# Nanobody recognition of a PIN domain-containing protein

The target was a PIN domain-containing protein from a Cyclobacteriaceae bacterium.

Target sequence: MEKLFLDTNLLLDFVLDRKPFSDQAERIIQLRFTHKKRLFTSALSIANVAYVVRKAGQNPFQVIAEMMDWVEIVNLTKAEFSQTIKSTFKDFEDALQFYTALEVGADVIITRDLKDFSSSSIPVNSPTQYLRTIKE

Starting nanobody, numbered sequentially along the chain: QVQLQESGGGLVQAGGSLRLSCAGSGRTFSNAAMAWFRQAPGKEREFVSSIGSGGIFSVYRDSVKGRFTIARDNAANAVYLQMNSLKPEDTAVYYCAAFFLREEDAYWGQGTQVTVSS

Backbone model:
């Protein structure tokens, strides 16, 4: 089964229904059911989602509990931080997310912000780009 | 022994409504995402809607958004599909499915027929 690594903003687009991005985020989530894709994100992304949804007036305990039905969480360990420190990425968090995607063996990173992952050896697609490769 | 059983299908006029039910047994489904799929004669099975384990997130096929509503009752180990403004194109066998995160295969019901006449 293909492994998709989802960045923080994709998750937020879905859970907060952030227009105009939420339709594409929903279609990515649908792939778990329609195409048996495995969806992953980092423990860092989950912590960020919890913070943002709380600020938006939602209950983060309920939101995260339900998100864990849809997406598998990749742990962060010292190994990812050590790799990040030695990396050529410009942004620390982006590098950390990349090494987390490597740890799970992700086949593709899904993000609206392609530039953030320009140093990635893993293919990087926007939701729109990835969905064009999917046959209905 | 793990079973999903759909009910509530039938014949209805275009513009009408039906409510489908899916009862789970042999296993609790309260930690599963639940979904409805449908299959018209000569066509592949297609996704209709899904709902997360806590009922917070629902996903819909574009052609049913605004007309269909998925809901669940974890105490009853059940999921429902309210279908409003039915069209002849909605005619199909409707299947309930349960998806567990670390399991590759879903659990499927036997299906219930929905027929929408002009």
């Amino acid at each position: 089964m293909e492994k998709l690594f989802l960045d923080t903003n994709l998750l937020l687009d879905f859970v907060l229904d952030r227009k105009p991005f939420s339709d594409q985020a929903e279609r990515i989530i649908q792939l778990r059911f329609t195409h048996k894709k495995r969806l992953f994100t980092s423990a860092l992304s989950i912590a960020n989602v919890a913070y943002v949804v709380r600020k938006a007036g939602q209950n983060p305990f309920q939101v995260i509990a339900e998100m864990m039905d849809w997406v598998e969480i990749v742990n962060l360990t010292k190994a990812e931080f050590s790799q990040t420190i030695k990396s050529t990425f410009k942004d620390f968090e982006d590098a950390l997310q990349f090494y987390t995607a490597l740890e799970v063996g992700a086949d593709v990173i899904i993000t609206r912000d392609l530039k953030d992952f320009s140093s990635s050896s893993i293919p990087v697609n926007s939701p729109t780009q990835y969905l064009r490769t999917i046959k209905e | 022994q793990v079973q999903l059983q759909e009910s509530g299908g039938g014949l209805v006029q275009a513009g009408g409504s039906l409510r489908l039910s899916c009862a789970g047994s042999g296993r609790t489904f309260s930690n599963a995402a639940m979904a409805w799929f449908r299959q018209a004669p000569g066509k592949e099975r297609e996704f209709v809607s899904s709902i997360g384990s806590g009922g917070i997130f629902s996903v819909y096929r574009d052609s049913v958004k605004g007309r269909f509503t998925i809901a669940r009752d974890n105490a009853a180990n059940a999921v429902y599909l309210q279908m409003n403004s039915l069209k002849p194109e909605d005619t199909a066998v409707y299947y309930c499915a349960a998806f567990f995160l670390r399991e590759e295969d879903a659990y499927w019901g036997q299906g219930t027929q929905v027929t929408v006449s002009s």

All structures and binding effects described here were computed predictions rather than measurements.

## 1. p.Phe99Leu

Binder Phe99, in CDR3, rested against target Phe33. In the predictions, p.Phe99Leu appeared to compromise binding, so the starting design remained the reference, the best design so far. Leucine touched target Arg32 and Phe33, but binder Tyr60 lost its backbone hydrogen bonds to target Glu26 and Gln30. An aromatic partner may have suited Phe33 better.

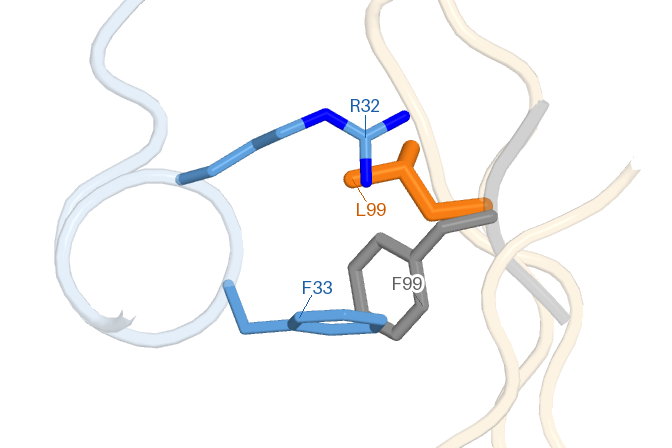
The edit p.Phe99Leu beside target Arg32 and Phe33, with the old side chain gray, the new one orange and target residues blue. The close-ups each come from a single predicted structure, whose polar contacts are dashed; a bond that most other predictions lack is treated as absent in the text.

## 2. p.Asn31His, p.Gly55Tyr, p.Phe100Gln, p.Leu101Pro

Binder Asn31 (CDR1) grazed target Asp69, and the Gly55 backbone (CDR2) hydrogen-bonded to target Glu66. In CDR3, Phe100 brushed target Arg32 and Leu101 lay against target Glu72. The computed verdict was destabilizing for binding. Tyr55 kept the backbone bond, but Pro101 made no lasting contact, one possible cause.

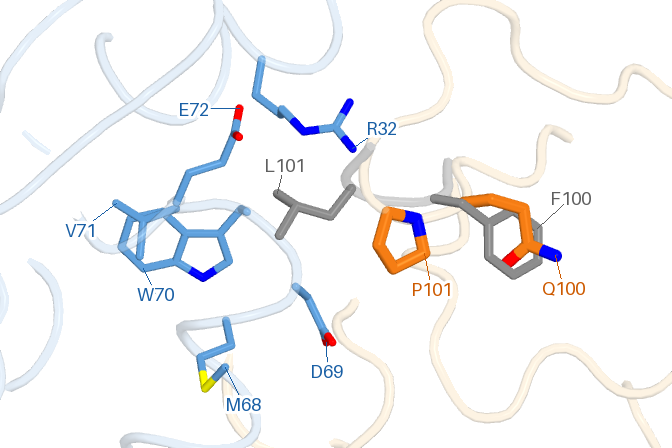
The edits p.Leu101Pro and p.Phe100Gln near target Arg32 and Glu72.

## 3. p.Ser50Gln

Binder Ser50, in CDR2, touched target Phe33. Compared with the reference, p.Ser50Gln was predicted to preserve affinity, and it was not retained. Glutamine still met Phe33, while binder Phe37 and Phe47 lost it. New contacts, including a backbone hydrogen bond from binder Phe100 to target Arg32, may have compensated.

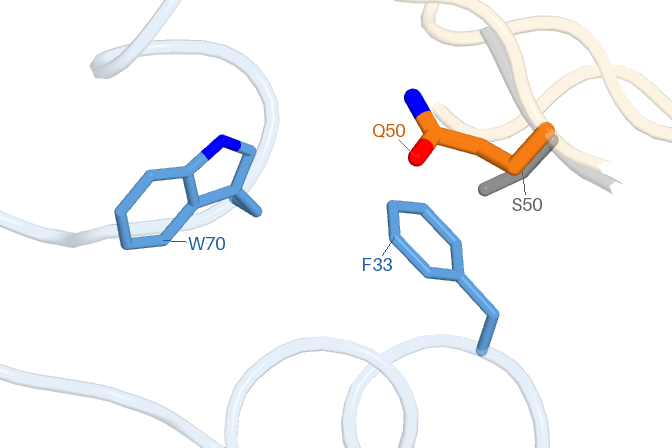
The edit p.Ser50Gln near target Phe33 and Trp70.

## 4. p.Phe57Tyr, p.Val59Pro, p.Leu101Phe

In CDR2, Phe57 nestled among target Phe14, Val15, Val63, Glu66 and Trp70, and Val59 met target Phe14, Glu26, Gln30 and Trp70. Binder Leu101 touched target Glu72. Here the edits lowered predicted binding. Tyr57 hydrogen-bonded to the target Val15 backbone and Phe101 reached target Met68, but both edited CDR2 residues lost Trp70, perhaps outweighing those gains.

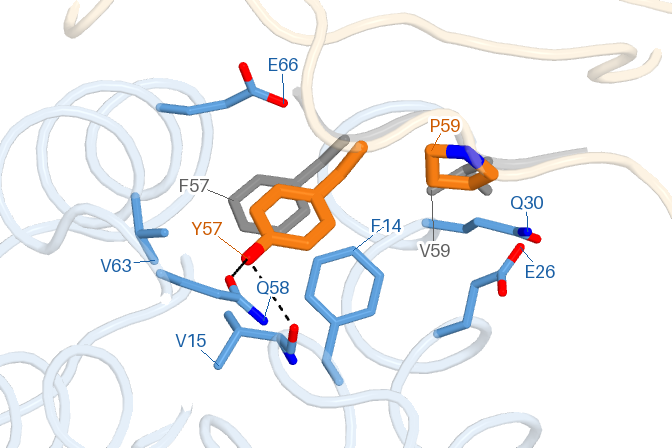
The edits p.Phe57Tyr and p.Val59Pro near target Phe14, Val15 and Gln30.

## 5. p.Ser50Asp, p.Val59Leu, p.Glu104Phe

Binder Ser50 touched target Phe33, Val59's partners included target Trp70, and Glu104 (CDR3) skimmed target Met1 and Lys36. With these edits, the complex was expected to form less readily. Asp50 made a salt bridge with target Arg32, Phe104 met Met1, and Leu59 exchanged Trp70 for target Ile29. Desolvating a carboxylate beside Phe33 may have cost more than the bridge returned.

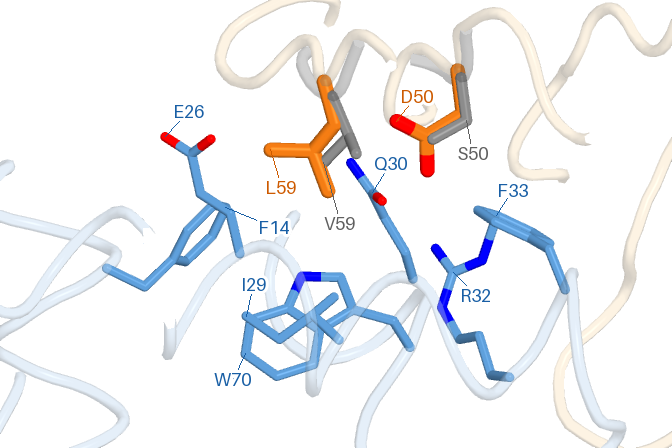
The edits p.Val59Leu and p.Ser50Asp near target Ile29, Arg32, Phe33 and Trp70.

## 6. p.Gly55Arg, p.Ile56His, p.Phe57Asn, p.Ser58His

Binder Gly55, Ile56 and Phe57 each made a backbone hydrogen bond to target Glu66. Ile56 also touched target Gln62, Phe57 covered the hydrophobic patch around target Phe14, and Ser58 grazed target Glu26. The variant appeared to compromise modelled binding severely. It could not be placed reliably on the target, so the loss of hydrophobic anchoring was only a plausible explanation.

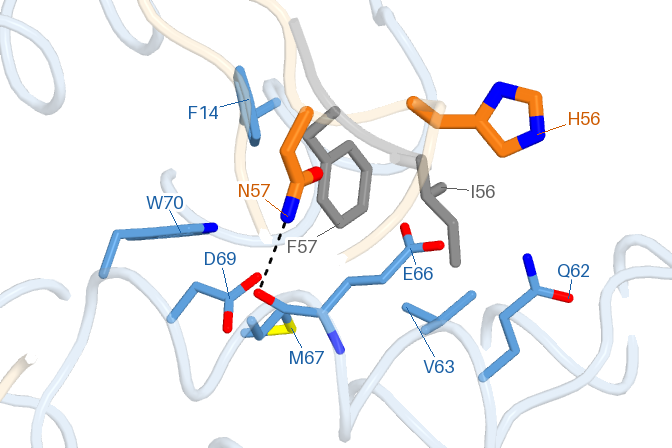
The edits p.Phe57Asn and p.Ile56His with target Phe14, Gln62, Glu66 and Trp70.

## 7. p.Ala33Phe, p.Ser53Thr, p.Gly55Ala, p.Leu101Thr

Binder Ala33 (CDR1) touched target Phe33, and Leu101 touched target Glu72. In CDR2, Ser53 and Gly55 hydrogen-bonded to target Asp69 and Glu66, respectively. The computed verdict was strongly destabilizing for binding. Those bonds survived, but Thr101 shifted to Asp69, and binder Phe37, Phe47 and Ser50 all lost target Phe33. The added ring may have crowded that site.

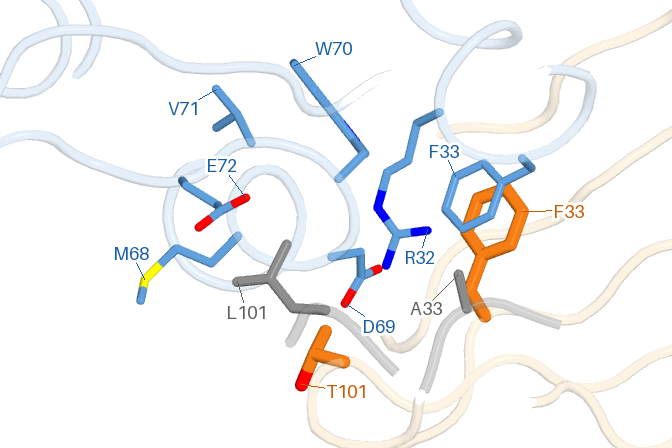
The edits p.Leu101Thr and p.Ala33Phe near target Phe33, Asp69 and Glu72.

## 8. p.Asn31Ser, p.Ile56Leu, p.Leu101Ile, p.Ala106Pro

Binder Asn31 grazed target Asp69, Ile56 met target Gln62 and Glu66, and Leu101 met target Glu72; Ala106 (CDR3) had no persistent partner. Compared with the reference, the variant was predicted to enhance affinity, and all four edits were carried forward. Leu56 added target Val63, Ile101 spread along target Asp69 to Glu72, and binder Phe100 gained a backbone bond to target Arg32. Different side-chain branching may have improved the fit, although no edit was isolated.

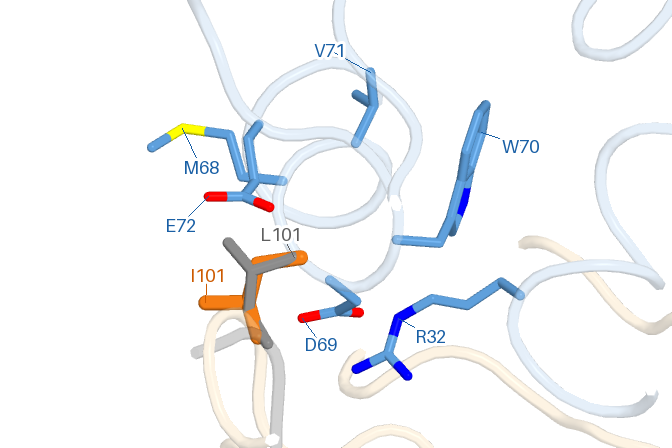
The edit p.Leu101Ile near target Asp69, Trp70, Val71 and Glu72.

## 9. p.Ala33Ile

Binder Ala33 touched only target Phe33. Here p.Ala33Ile raised predicted binding and joined the reference. Isoleucine also reached target Asp69 and Trp70, and binder Phe57 and Val59 gained contact with Trp70. Better filling around this aromatic residue probably outweighed losses elsewhere, including a salt bridge from binder Asp105 to target Lys36.

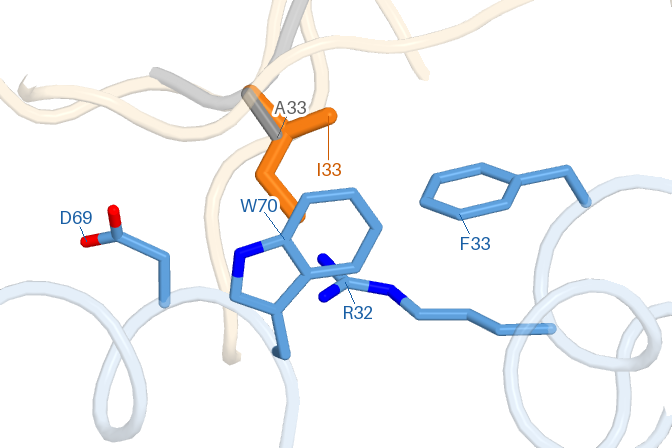
The edit p.Ala33Ile near target Phe33, Asp69 and Trp70.

## 10. p.Gly52Tyr

Binder Gly52, in CDR2, lightly touched target Glu66, Asp69 and Trp70. With p.Gly52Tyr, the complex was expected to form far less readily. Tyrosine pressed against target Phe14, Glu66 and Trp70, while binder Phe37, Phe47 and Ser50 lost target Phe33. The ring probably wedged the surfaces apart.

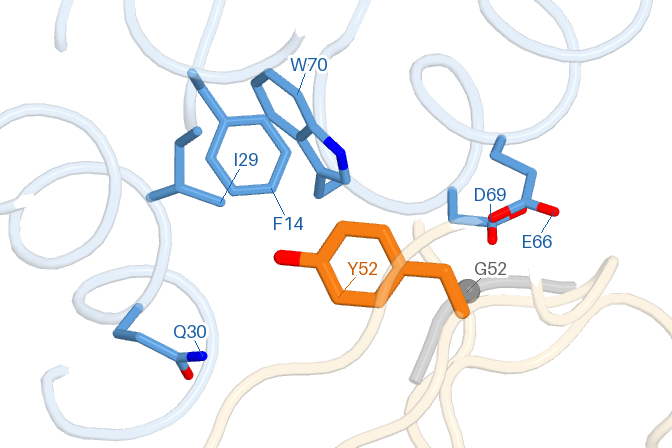
The edit p.Gly52Tyr near target Phe14, Glu66 and Trp70.

## 11. p.Ser31Ala, p.Ile33Trp, p.Ser53Asp, p.Phe100Ser

Binder Ile33 met target Phe33, Asp69 and Trp70. Binder Ser53 hydrogen-bonded to that aspartate, Ser31 grazed it, and Phe100 brushed target Arg32. In the predictions, the edits appeared to compromise binding severely. Trp33 kept isoleucine's partners, but Asp53 placed a negative charge near target Glu66 and Asp69. Repulsion probably contributed, as may the separation of binder Phe57 and Val59 from target Trp70.

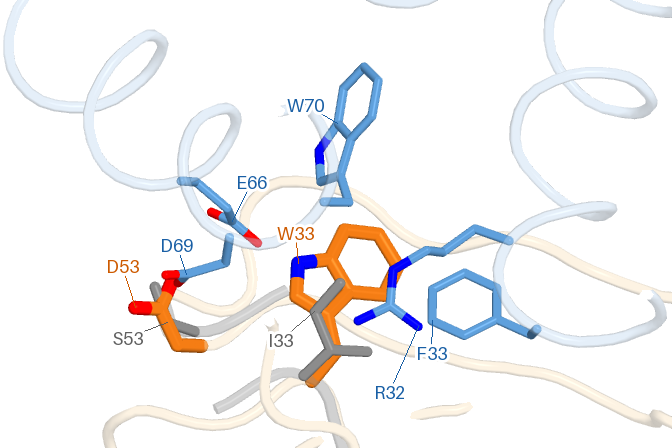
The edits p.Ile33Trp and p.Ser53Asp near target Phe33, Glu66, Asp69 and Trp70.

## 12. p.Ser50Trp, p.Gly54Leu, p.Phe57Ile, p.Phe99Ile

Binder Ser50 and Phe99 touched target Phe33, the Gly54 backbone (CDR2) bonded to target Glu66, and Phe57 covered the hydrophobic patch. The computed verdict was destabilizing for binding. Trp50 and Leu54 added contacts, but the Ile57 side chain reached only target Phe14 and Val15, and binder Phe37 and Phe47 lost target Phe33. The new packing apparently failed to replace the old.

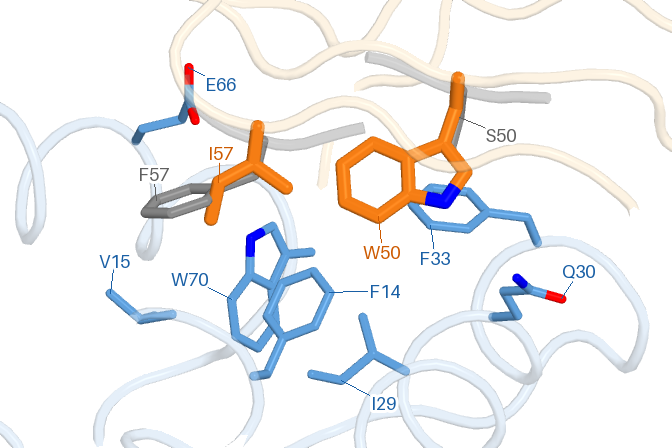
The edits p.Phe57Ile and p.Ser50Trp near target Phe14, Val15, Phe33 and Trp70.

## 13. p.Thr28Leu, p.Gly54Leu, p.Leu56Ile, p.Pro106Ala

Binder Thr28 (CDR1) and Pro106 lacked stable contacts, Gly54 bonded to target Glu66, and Leu56 met target Gln62, Val63 and Glu66. Compared with the reference, the variant was predicted to preserve affinity, and it was not retained. Leu54 gained packing against Gln62 and Glu66 while Ile56 lost Val63, changes that may have cancelled out.

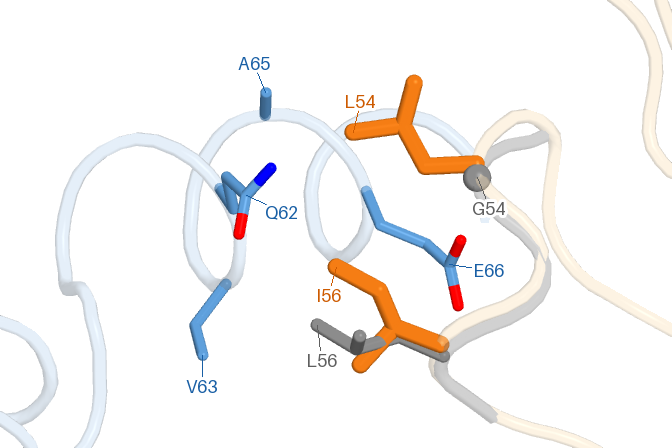
The edits p.Leu56Ile and p.Gly54Leu near target Gln62, Val63 and Glu66.

## 14. p.Gly55Pro

Binder Gly55 hydrogen-bonded through its backbone to target Glu66. Here p.Gly55Pro lowered predicted binding. That bond vanished, along with those from binder Gly54 and Phe57. Proline lacks an amide hydrogen and restricts the backbone, which probably disrupted the loop's hold on the carboxylate.

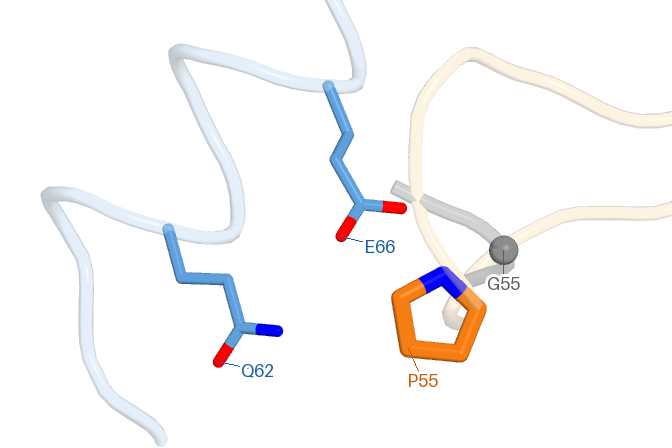
The edit p.Gly55Pro near target Gln62 and Glu66.

## 15. p.Ser53Gly, p.Gly54Leu, p.Glu104Gly

Binder Ser53 bonded to target Asp69 through both backbone and side chain, Gly54 bonded to target Glu66, and Glu104 rested against target Met1. With these edits, the complex was expected to form more readily, and the variant became the reference. Both backbone bonds persisted, Leu54 lay against target Gln62 and Glu66, and binder Arg102 reached target Glu72. Leu54 had also appeared in weaker and neutral variants, so loop flexibility or the removal of a negative charge may have mattered.

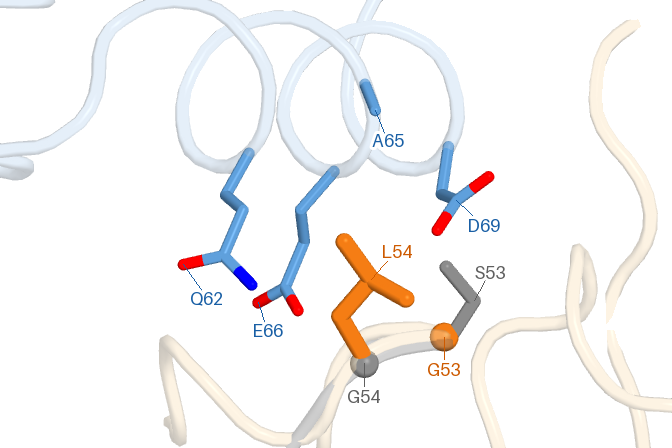
The edits p.Gly54Leu and p.Ser53Gly near target Gln62, Glu66 and Asp69.

## 16. p.Ser50Asp, p.Gly52Ser, p.Leu56Val, p.Ile101Glu

Binder Ser50 touched target Phe33, and Gly52 skimmed target Glu66, Asp69 and Trp70. Binder Leu56 met target Gln62 and Glu66, and Ile101 met target Val71 and Glu72. The edits appeared to compromise modelled binding severely. Asp50 paired with target Arg32 and Ser52 bonded to Glu66, but Glu101 found no lasting partner. Placing carboxylates beside hydrophobic and acidic surfaces was a likely cost.

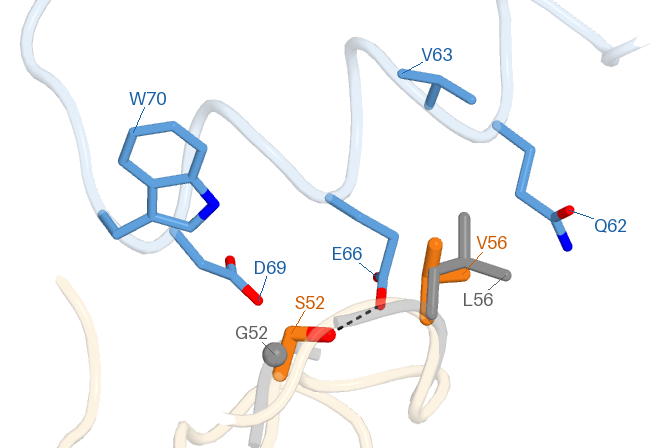
The edits p.Leu56Val and p.Gly52Ser near target Gln62, Glu66 and Asp69.

## The resulting design and the target's preferences

Variant 15 was the best design, predicted to bind far better than the start. It carried p.Asn31Ser, p.Ala33Ile, p.Ser53Gly, p.Gly54Leu, p.Ile56Leu, p.Leu101Ile, p.Glu104Gly and p.Ala106Pro.

Final sequence: QVQLQESGGGLVQAGGSLRLSCAGSGRTFSSAIMAWFRQAPGKEREFVSSIGGLGLFSVYRDSVKGRFTIARDNAANAVYLQMNSLKPEDTAVYYCAAFFIREGDPYWGQGTQVTVSS

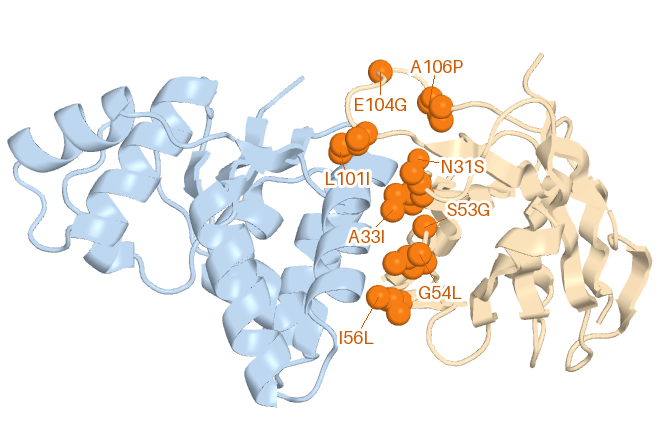
The final complex, with the target pale blue, the binder pale orange and side chains that differ from the start as orange spheres.

The predictions favored hydrophobic cover for target Phe14, Phe33 and Trp70. The binder supplied it through phenylalanines at 37, 47, 57 and 99, valine at 59 and a medium-sized, branched isoleucine at 33. They also favored a CDR2 backbone free to hydrogen-bond to target Asp69 and Glu66 from positions 53 to 57. Aliphatic side chains at binder 54, 56 and 101 were supported only in combination with other edits. Framework Tyr60, Asp62 and Lys65, never edited, made polar contacts along the target helix from Asp23 to Gln30.

The predictions disfavored tyrosine in place of binder Gly52, proline at 55 and leucine at 99. Combined edits also argued, less conclusively, against aromatic rings at 33, replacements for Phe57 or Val59, and acidic side chains at 50, 53 or 101.